# Reading a minibinder's interface with LptE

The starting design is a helical minibinder of 88 residues that sits against LptE, a lipopolysaccharide-assembly lipoprotein from a gammaproteobacterium. Every structure and outcome described here is computed, not measured.

Target sequence: MIVNSFFFRKILFLLMTCFILNSCGYELRSVTKLSNFNFDLKADETDLNLQLKDRLKEKKIFSNASQDVPQIKITILNHSIERFVGSIGRAARTTQVRLDYKLSYQLEINDEPPRIEIFEDSSYIDFNQADLLSFEDEIELMTRVFINKALRNLEFKIFRSLNEAK

Starting design: SLEDLILRVVRAASPRVKKLTIRLMEYAYEMGIPDELIKKNYIKLFKRVAREHPNLRREAEEIVRRLERMSPKDVVRLMERVVEVLQQ

Backbone model:
């Protein structure tokens, strides 16, 4: 009887641990159905805007969707990454650089009035004077990360707006 | 000349290589990076070009060999002229 009680508790604890491990997947959080909308993107042909457009094309967002899907118009107002000294060691040597990402845009869903949306994020990158190529490679990688986060944020804003309009 | 060789390789490689060539010199001025480290970074750049651009490998390896024999100060002076021409 006592052995059955300890054994049962051990099994329950193990099962709960498995559930926790299985539910710790950040790839399951994304609302992935941008391809279910009709998108019209207006943006200047800057490097960042071209990367954003390419990422949207990879999600097949500009495909000919059914006429019964929501119409989404996006006009990019500001899209930038700024670099700042993020950390200074002794003798005022830069040891980290902070990247500040900003995307501001006008969002228009169907015939609703347009509204201004802003996404901002920051990240630190190690700075090493002996390996500036790796530093520039990390900036390129982080640029892709920022754009992916901005698109996830856009997906949630669209989804929320569509639910509120019901 | 070495300057001409570098210009041909940078222009033939990719827009990214041209951007990095310019950015390394900008860091030299903005951050006060020692000449020895700037030379090291440019050698790394042309080693990357040799690896990633097989059609330019011989030229990029020649650039590496010639930069390795130069003093850091002379490498910086050379690359300053290269960057000036690239930004015309």
């Amino acid at each position: 009887m006592i052995v059955n009680s300890f054994f049962f508790r051990k099994i329950l604890f193990l099962l709960m641990t498995c559930f926790i491990l299985n539910s710790c997947g950040y790839e399951l959080r994304s609302v992935t159905k941008l391809s279910n909308f009709n998108f019209d993107l207006k943006a200047d042909e800057t490097d960042l805007n071209l990367q954003l457009k390419d990422r949207l094309k990879e999600k097949k967002i500009f495909s000919n969707a059914s006429q019964d899907v929501p119409q989404i118009k996006i006009t990019i107002l500001n899209h930038s990454i700024e670099r700042f000294v993020g950390s200074i060691g002794r003798a005022a040597r830069t040891t980290q650089v902070r990247l500040d990402y900003k995307l501001s845009y006008q969002l228009e869903i169907n015939d609703e009035p347009p509204r201004i949306e802003i996404f901002e994020d920051s990240s630190y990158i190690d700075f090493n004077q002996a390996d500036l190529l790796s530093f520039e490679d990390e900036i390129e990688l982080m640029t892709r990360v920022f754009i992916n986060k901005a698109l996830r944020n856009l997906e949630f804003k669209i989804f929320r707006s569509l639910n509120e309009a019901k | 000349s070495l300057e001409d060789l570098i210009l041909r390789v940078v222009r033939a490689a990719s827009p990214r290589v041209k951007k990095l060539t310019i950015r390394l010199m900008e860091y030299a001025y903005e951050m006060g990076i020692p000449d020895e480290l700037i030379k090291k970074n440019y050698i790394k750049l042309f080693k990357r070009v040799a690896r990633e651009h097989p059609n330019l490998r011989r030229e990029a390896e020649e650039i590496v060999r010639r930069l390795e024999r130069m003093s850091p100060k002379d490498v910086v002076r050379l690359m300053e002229r290269v960057v000036e021409v690239l930004q015309q």

The binder grips with its second and third helices. Its Leu20, Leu24, Tyr27 and Leu45 gather around a hydrophobic patch formed by target Leu132, Leu133 and Phe135. Binder Arg16 and Arg23 reach the nearby target acids Glu136, Asp137 and Glu140, while helix 3 follows the target loop containing Gln129, Ala130 and Asp131.

All substitutions are in the binder, and each variant is built from, and compared with, the best design so far.

## 1. Leu20Phe/Arg23Trp/Arg48Asn

Binder Leu20 rests against target Leu133 and Glu136. Arg23 forms a salt bridge with target Glu136, close to the target's like-charged Arg83, and Arg48 meets target Leu133 and Asp137. The result is a large predicted loss. No reliable binding arrangement emerges, so contacts cannot show which substitution is responsible. The starting design stays.

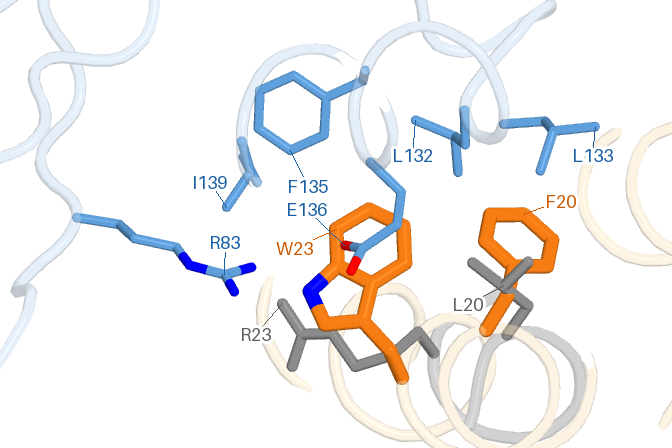
Arg23Trp and Leu20Phe near target Arg83, Leu133 and Glu136, with old side chains gray, new ones orange and target residues blue. Only one of the repeated predictions is pictured each time, with dashes for its possible hydrogen bonds; the text counts only contacts that most of the models share.

## 2. Asn41Phe/Leu45Arg

On helix 3, Asn41 hydrogen-bonds to the backbone of target Gln129 and Leu132, and Leu45 touches target Leu133. Replacing them brings a large predicted loss and leaves the binder's placement uncertain. Phenylalanine cannot make those hydrogen bonds, and arginine puts a charge beside a hydrophobic patch; either could be costly.

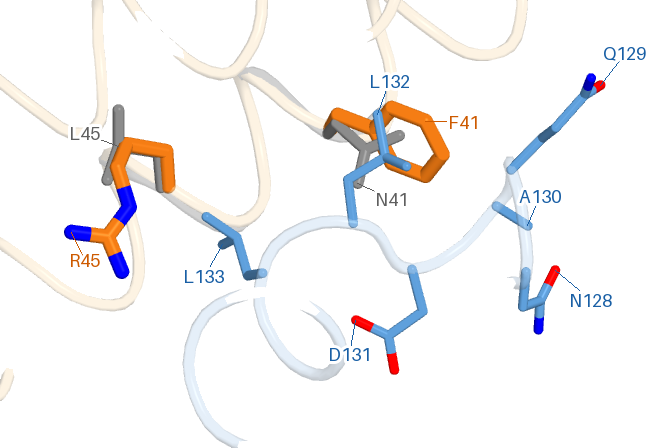
Asn41Phe and Leu45Arg, laid onto the earlier design's pose, beside target residues Asn128 through Leu133.

## 3. Ala13Ser/Lys44Asp

Ala13, in helix 1, has no steady target contact. Lys44, in helix 3, pairs with target Asp131 and hydrogen-bonds to the backbone of target Ala130. This variant gives a predicted gain, and both substitutions are carried forward. Ser13 stays off the interface, Asp44 only grazes target Ala130 and Leu133, and binder Lys40 takes over the backbone bond. These contacts do not readily explain the gain.

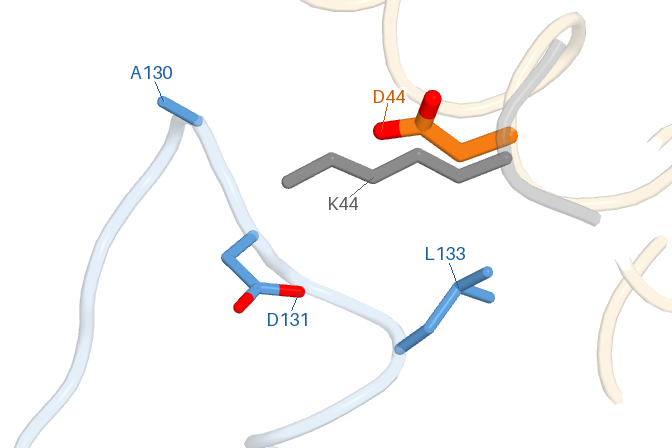
Lys44Asp beside target Ala130, Asp131 and Leu133.

## 4. Arg16Gln/Arg23Lys/Asn41Met

Binder Arg16 forms salt bridges with target Asp137 and Glu140, Arg23 leans on target Glu136, and Asn41 holds the target backbone. A large predicted loss follows, with no dependable bound structure. Methionine lacks asparagine's hydrogen-bonding amide, a plausible cause, although the other substitutions may contribute.

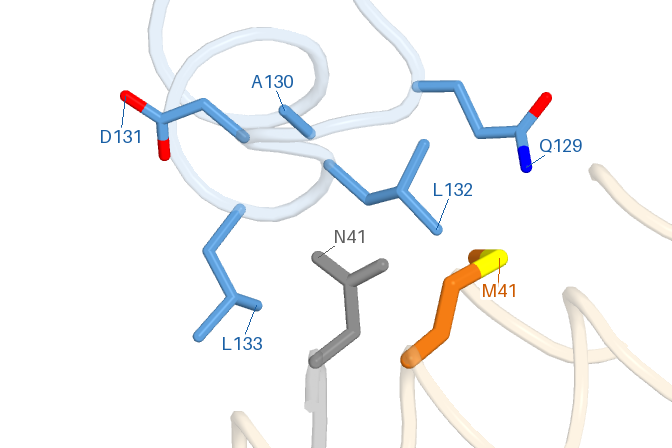
Asn41Met among target Gln129, Ala130, Asp131 and Leu132.

## 5. Met31Phe

Met31, at the end of helix 2, touches target Phe127. This single substitution produces a predicted gain and joins the best design so far. Phe31 keeps that contact and also reaches target Thr94, Val97 and Phe135. Nearby, binder Glu30 gains a salt bridge to target Arg83, while Tyr27 trades its hydrogen bond to that arginine for packing. The broad, rigid ring probably fills this largely hydrophobic pocket better than flexible methionine.

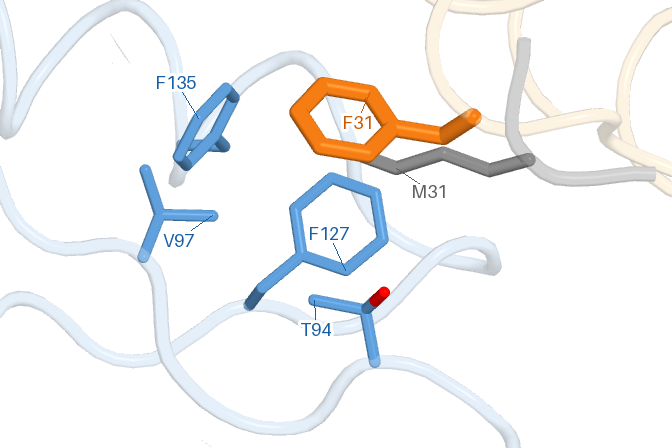
Met31Phe with target Thr94, Val97, Phe127 and Phe135.

## 6. Met25Pro/Phe31Met/Asp44Gln

Met25 lies in helix 2 without a steady target partner, Phe31 occupies the pocket, and Asp44 brushes target Ala130 and Leu133. The predicted loss is large. Met31 retains only target Phe127, Gln44 remains peripheral, and binder Glu30 loses its salt bridge. Undoing the previous gain probably hurts, and Pro25, though off the interface, may add to the damage because proline disrupts a helix's backbone hydrogen bonding.

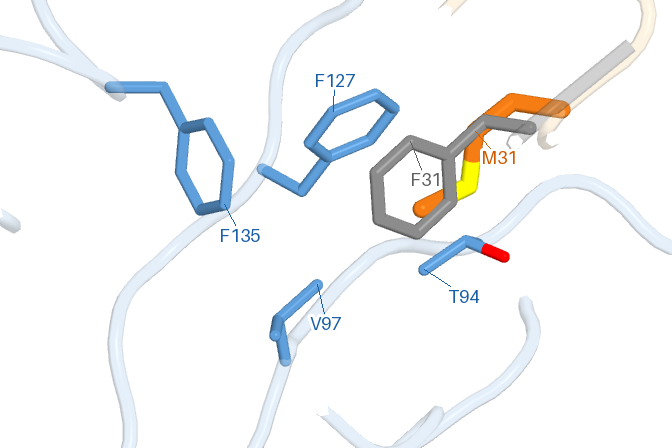
Phe31Met with target Thr94, Val97, Phe127 and Phe135.

## 7. Leu20Phe/Glu30Val

On helix 2, Leu20 contacts target Leu133 and Glu136, while Glu30 pairs with target Arg83. Together the substitutions cause a predicted loss. Phe20 now meets target Glu136 and Glu140, Val30 makes no lasting contact, and binder Lys19 loses a salt bridge to target Asp47. Removing the acid that faces target Arg83 is a likely cost, though this variant does not isolate it.

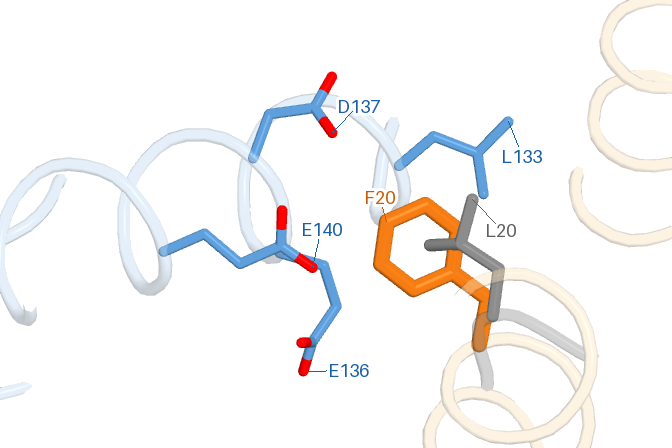
Leu20Phe beside target Leu133, Glu136, Asp137 and Glu140.

## 8. Lys40Val/Asn41Phe

These helix 3 residues hydrogen-bond to the target backbone, Lys40 at Ala130 and Asn41 at Gln129 and Leu132. The variant suffers a large predicted loss and cannot be placed reliably. Neither new side chain can supply those bonds. As in variants 2 and 4, a larger nonpolar residue replaces Asn41, which casts suspicion on that change.

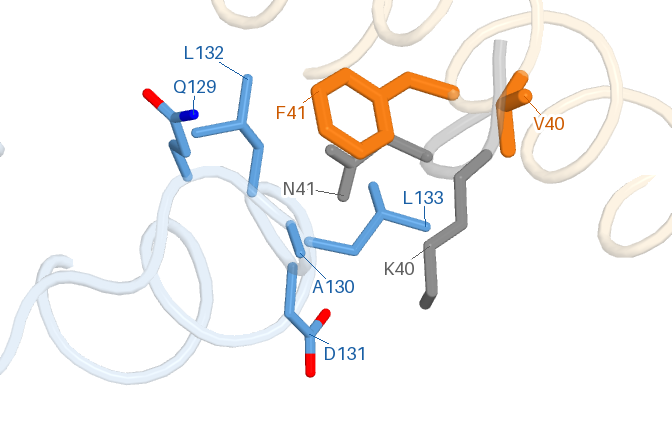
Asn41Phe and Lys40Val near target Gln129, Ala130 and Leu132.

## 9. Arg16Lys/Lys40Leu

Binder Arg16 pairs with target Asp137 and Glu140, and Lys40 bonds to the backbone of target Ala130. The prediction is essentially unchanged, so neither substitution is kept. Lys16 preserves the salt bridges, whereas Leu40 merely skims target Ala130. The Lys40 hydrogen bond therefore seems dispensable, further implicating Asn41Phe in variant 8.

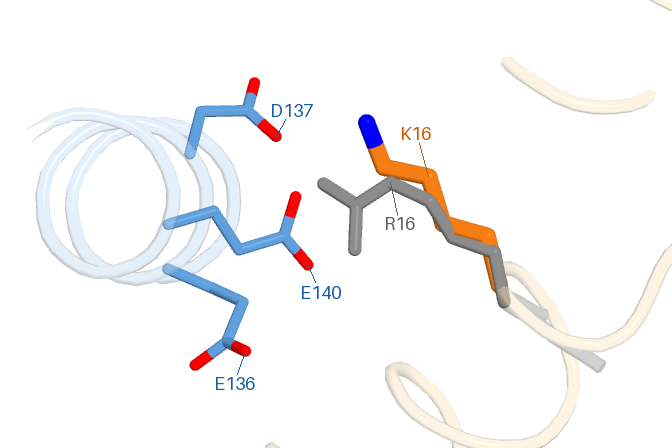
Arg16Lys facing target Glu136, Asp137 and Glu140.

## 10. Arg23Asn/Ile33Met

Binder Arg23 pairs with target Glu136 near target Arg83. Ile33, in the loop after helix 2, touches target Gln129 and Leu132. There is no clear predicted gain or loss, and the variant is set aside. Asn23 hydrogen-bonds to target Glu136, Met33 keeps the same neighbours, and binder Glu26 pairs with target Arg83. Position 23 apparently can do without a positive charge.

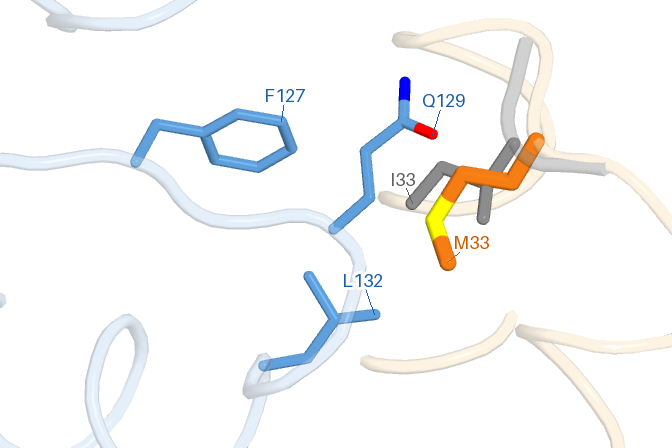
Ile33Met beside target Phe127, Gln129 and Leu132.

## 11. Asn55Asp

Asn55 sits in a binder loop with no steady target contact. Predicted binding stays about level, and the substitution is not retained. Asp55 finds no target partner either, so its added charge probably lies too far away to matter.

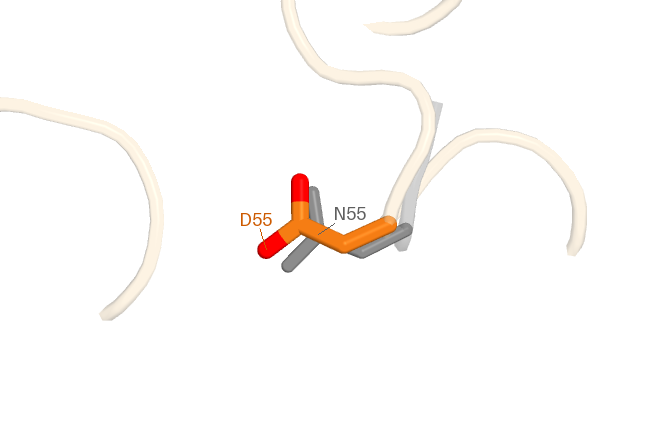
Asn55Asp, with no target residue close enough to be drawn.

## 12. Leu20Phe

Binder Leu20, lying against target Leu133 and Glu136, now changes alone. The prediction hardly moves, and leucine stays. Phe20 touches the same residues, although binder Phe31 loses contact with target Phe135. The extra bulk seems tolerated, which suggests that the losses in variants 1 and 7 depend on the accompanying substitutions, Glu30Val in the latter case.

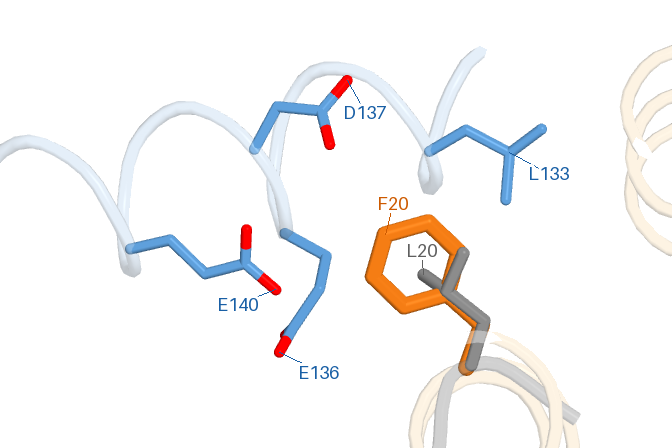
Leu20Phe with target Leu133, Glu136, Asp137 and Glu140.

## 13. Leu24Phe/Phe31Tyr/Leu37Phe

Binder Leu24 covers target Leu132 and Leu133, Phe31 fills its pocket, and Leu37 lies along target Gln129 and Ala130. The predicted outcome is neutral, and nothing is carried forward. Phe24 and Phe37 keep their predecessors' partners. Tyr31 stays in the pocket, losing target Phe135 but hydrogen-bonding to target Arg83. These sites appear to accept aromatic rings, though opposing effects could be cancelling.

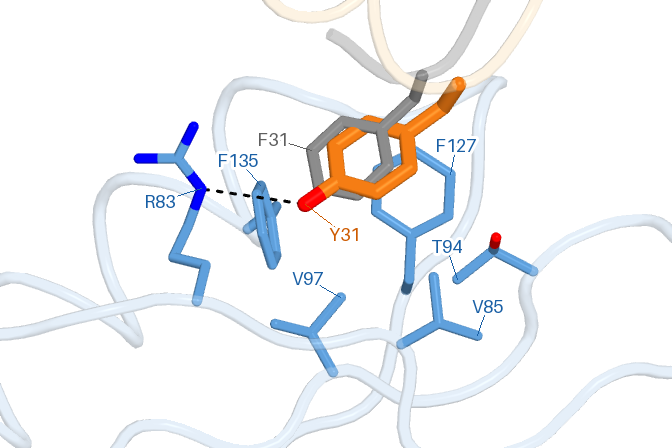
Phe31Tyr among target Arg83, Thr94, Val97, Phe127 and Phe135.

## 14. Leu24Gln/Tyr27Trp/Asp44Glu

Binder Leu24 sits on the target's leucine pair. Tyr27 lies against target Arg83, Leu132 and Phe135 and hydrogen-bonds to target Glu136, while Asp44 is at the interface's edge. This combination yields a predicted loss. Gln24 loses target Leu133, Trp27 keeps the hydrogen bond and reaches target Ile139, and Glu44 remains marginal. A polar glutamine may suit the hydrophobic patch poorly, or the larger tryptophan may disturb nearby packing.

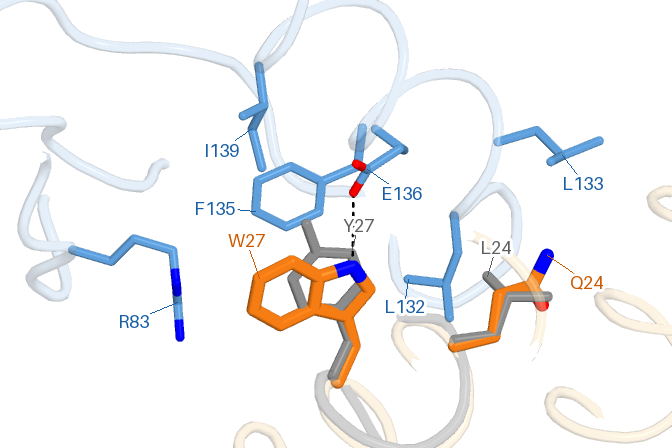
Tyr27Trp and Leu24Gln near target Leu132, Leu133, Phe135, Glu136 and Ile139.

## 15. Arg23Gln/Leu24Tyr/Asn41Ser

Binder Arg23 engages target Glu136, Leu24 covers target Leu132 and Leu133, and Asn41 bonds to the target backbone. The outcome is a predicted loss. Gln23 and Ser41 make only glancing contacts, Tyr24 keeps just target Leu132, and binder Lys40 also lets go of the backbone. Serine is probably too short to stand in for asparagine, although the other substitutions may share responsibility.

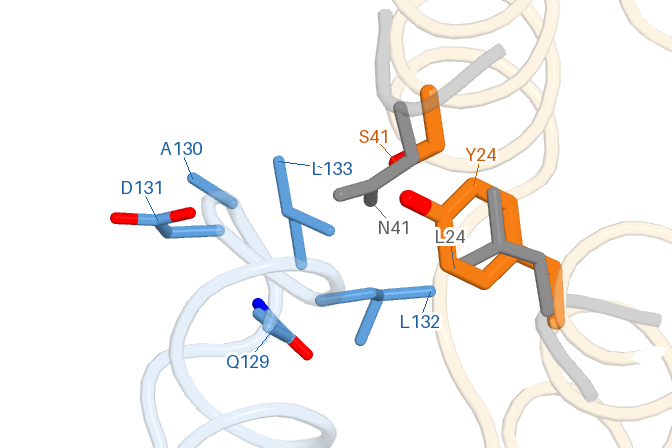
Asn41Ser and Leu24Tyr beside target Gln129, Ala130, Leu132 and Leu133.

## 16. Arg16Lys

Arg16, early in helix 2, forms salt bridges with target Asp137 and Glu140. Lysine makes no appreciable predicted difference and is not adopted. It pairs with the same acids, as in variant 9, so the two positive side chains appear interchangeable here.

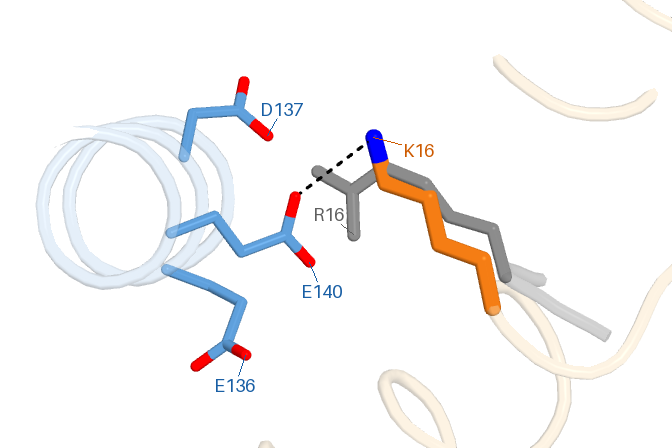
Arg16Lys near target Glu136, Asp137 and Glu140.

## 17. Arg16Val/Leu24Phe/Ile33Val

Binder Arg16 pairs with target Asp137 and Glu140, Leu24 covers the leucine pair, and Ile33 touches target Gln129 and Leu132. The variant delivers a predicted gain, and all three substitutions are kept.

Val16 has no steady target contact, Phe24 still covers the leucines, and Val33 meets target Phe127 and Gln129. Elsewhere, binder Tyr27 reaches target Ile139, and Glu26 and Phe31 engage target Arg83, while Leu45 leaves target Leu133 and Arg48 loses its salt bridge. A better fit along helix 2 may outweigh the lost charge pairs, but no single substitution can take the credit.

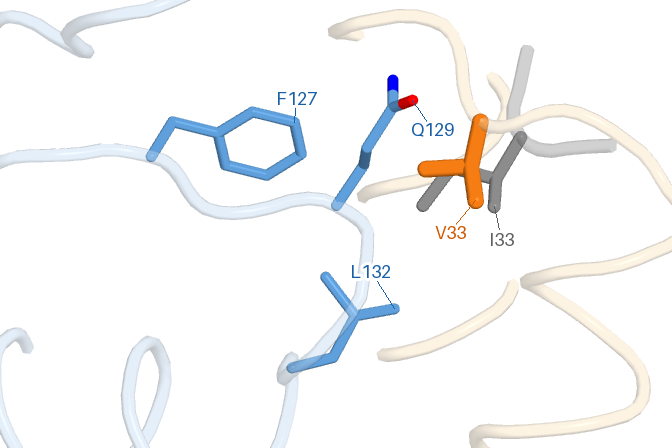
Ile33Val with target Phe127, Gln129 and Leu132.

## The final design and what LptE wants

Variant 17 is the best design overall: SLEDLILRVVRASSPVVKKLTIRFMEYAYEFGVPDELIKKNYIDLFKRVAREHPNLRREAEEIVRRLERMSPKDVVRLMERVVEVLQQ

It carries Ala13Ser/Arg16Val/Leu24Phe/Met31Phe/Ile33Val/Lys44Asp and shows a large predicted gain over the start, with a confidently modelled interface.

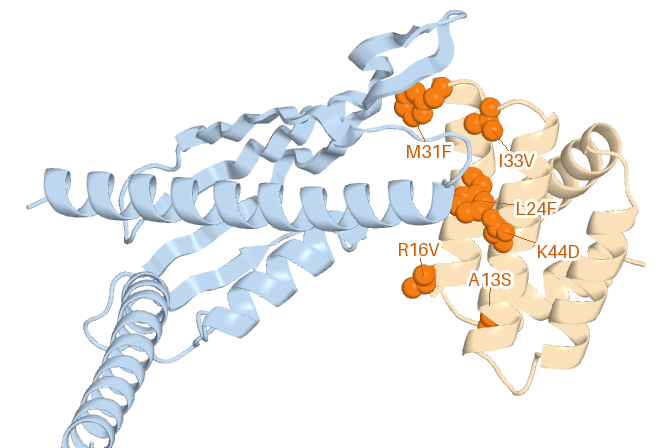
The final complex, with the target pale blue, the binder pale orange and side chains that differ from the start as orange spheres.

The predictions favor a hydrophobic, aromatic face on binder helix 2. The clearest evidence is for Phe31, the only substitution to give a gain alone, in the pocket lined by target Thr94, Val97, Phe127 and Phe135. Leucine or phenylalanine at binder positions 20 and 24, together with Tyr27, covers the patch around target Leu132 and Leu133. Nonpolar side chains at binder positions 33 and 37 follow the adjacent target loop.

Around this core, the predictions favor keeping binder Asn41, whose amide bonds to the target backbone, and an acid at position 30, which joins Glu26 opposite target Arg83. Binder Lys19 and Arg23 pair with target acids, but positive charge appears optional at positions 16, 23, 40 and 44.

They disfavor replacing Asn41, putting glutamine or tyrosine at position 24, removing the acid at position 30, and introducing proline into helix 2. Each of these warnings comes from variants with several substitutions, so each is less certain than the preference for an aromatic ring at position 31.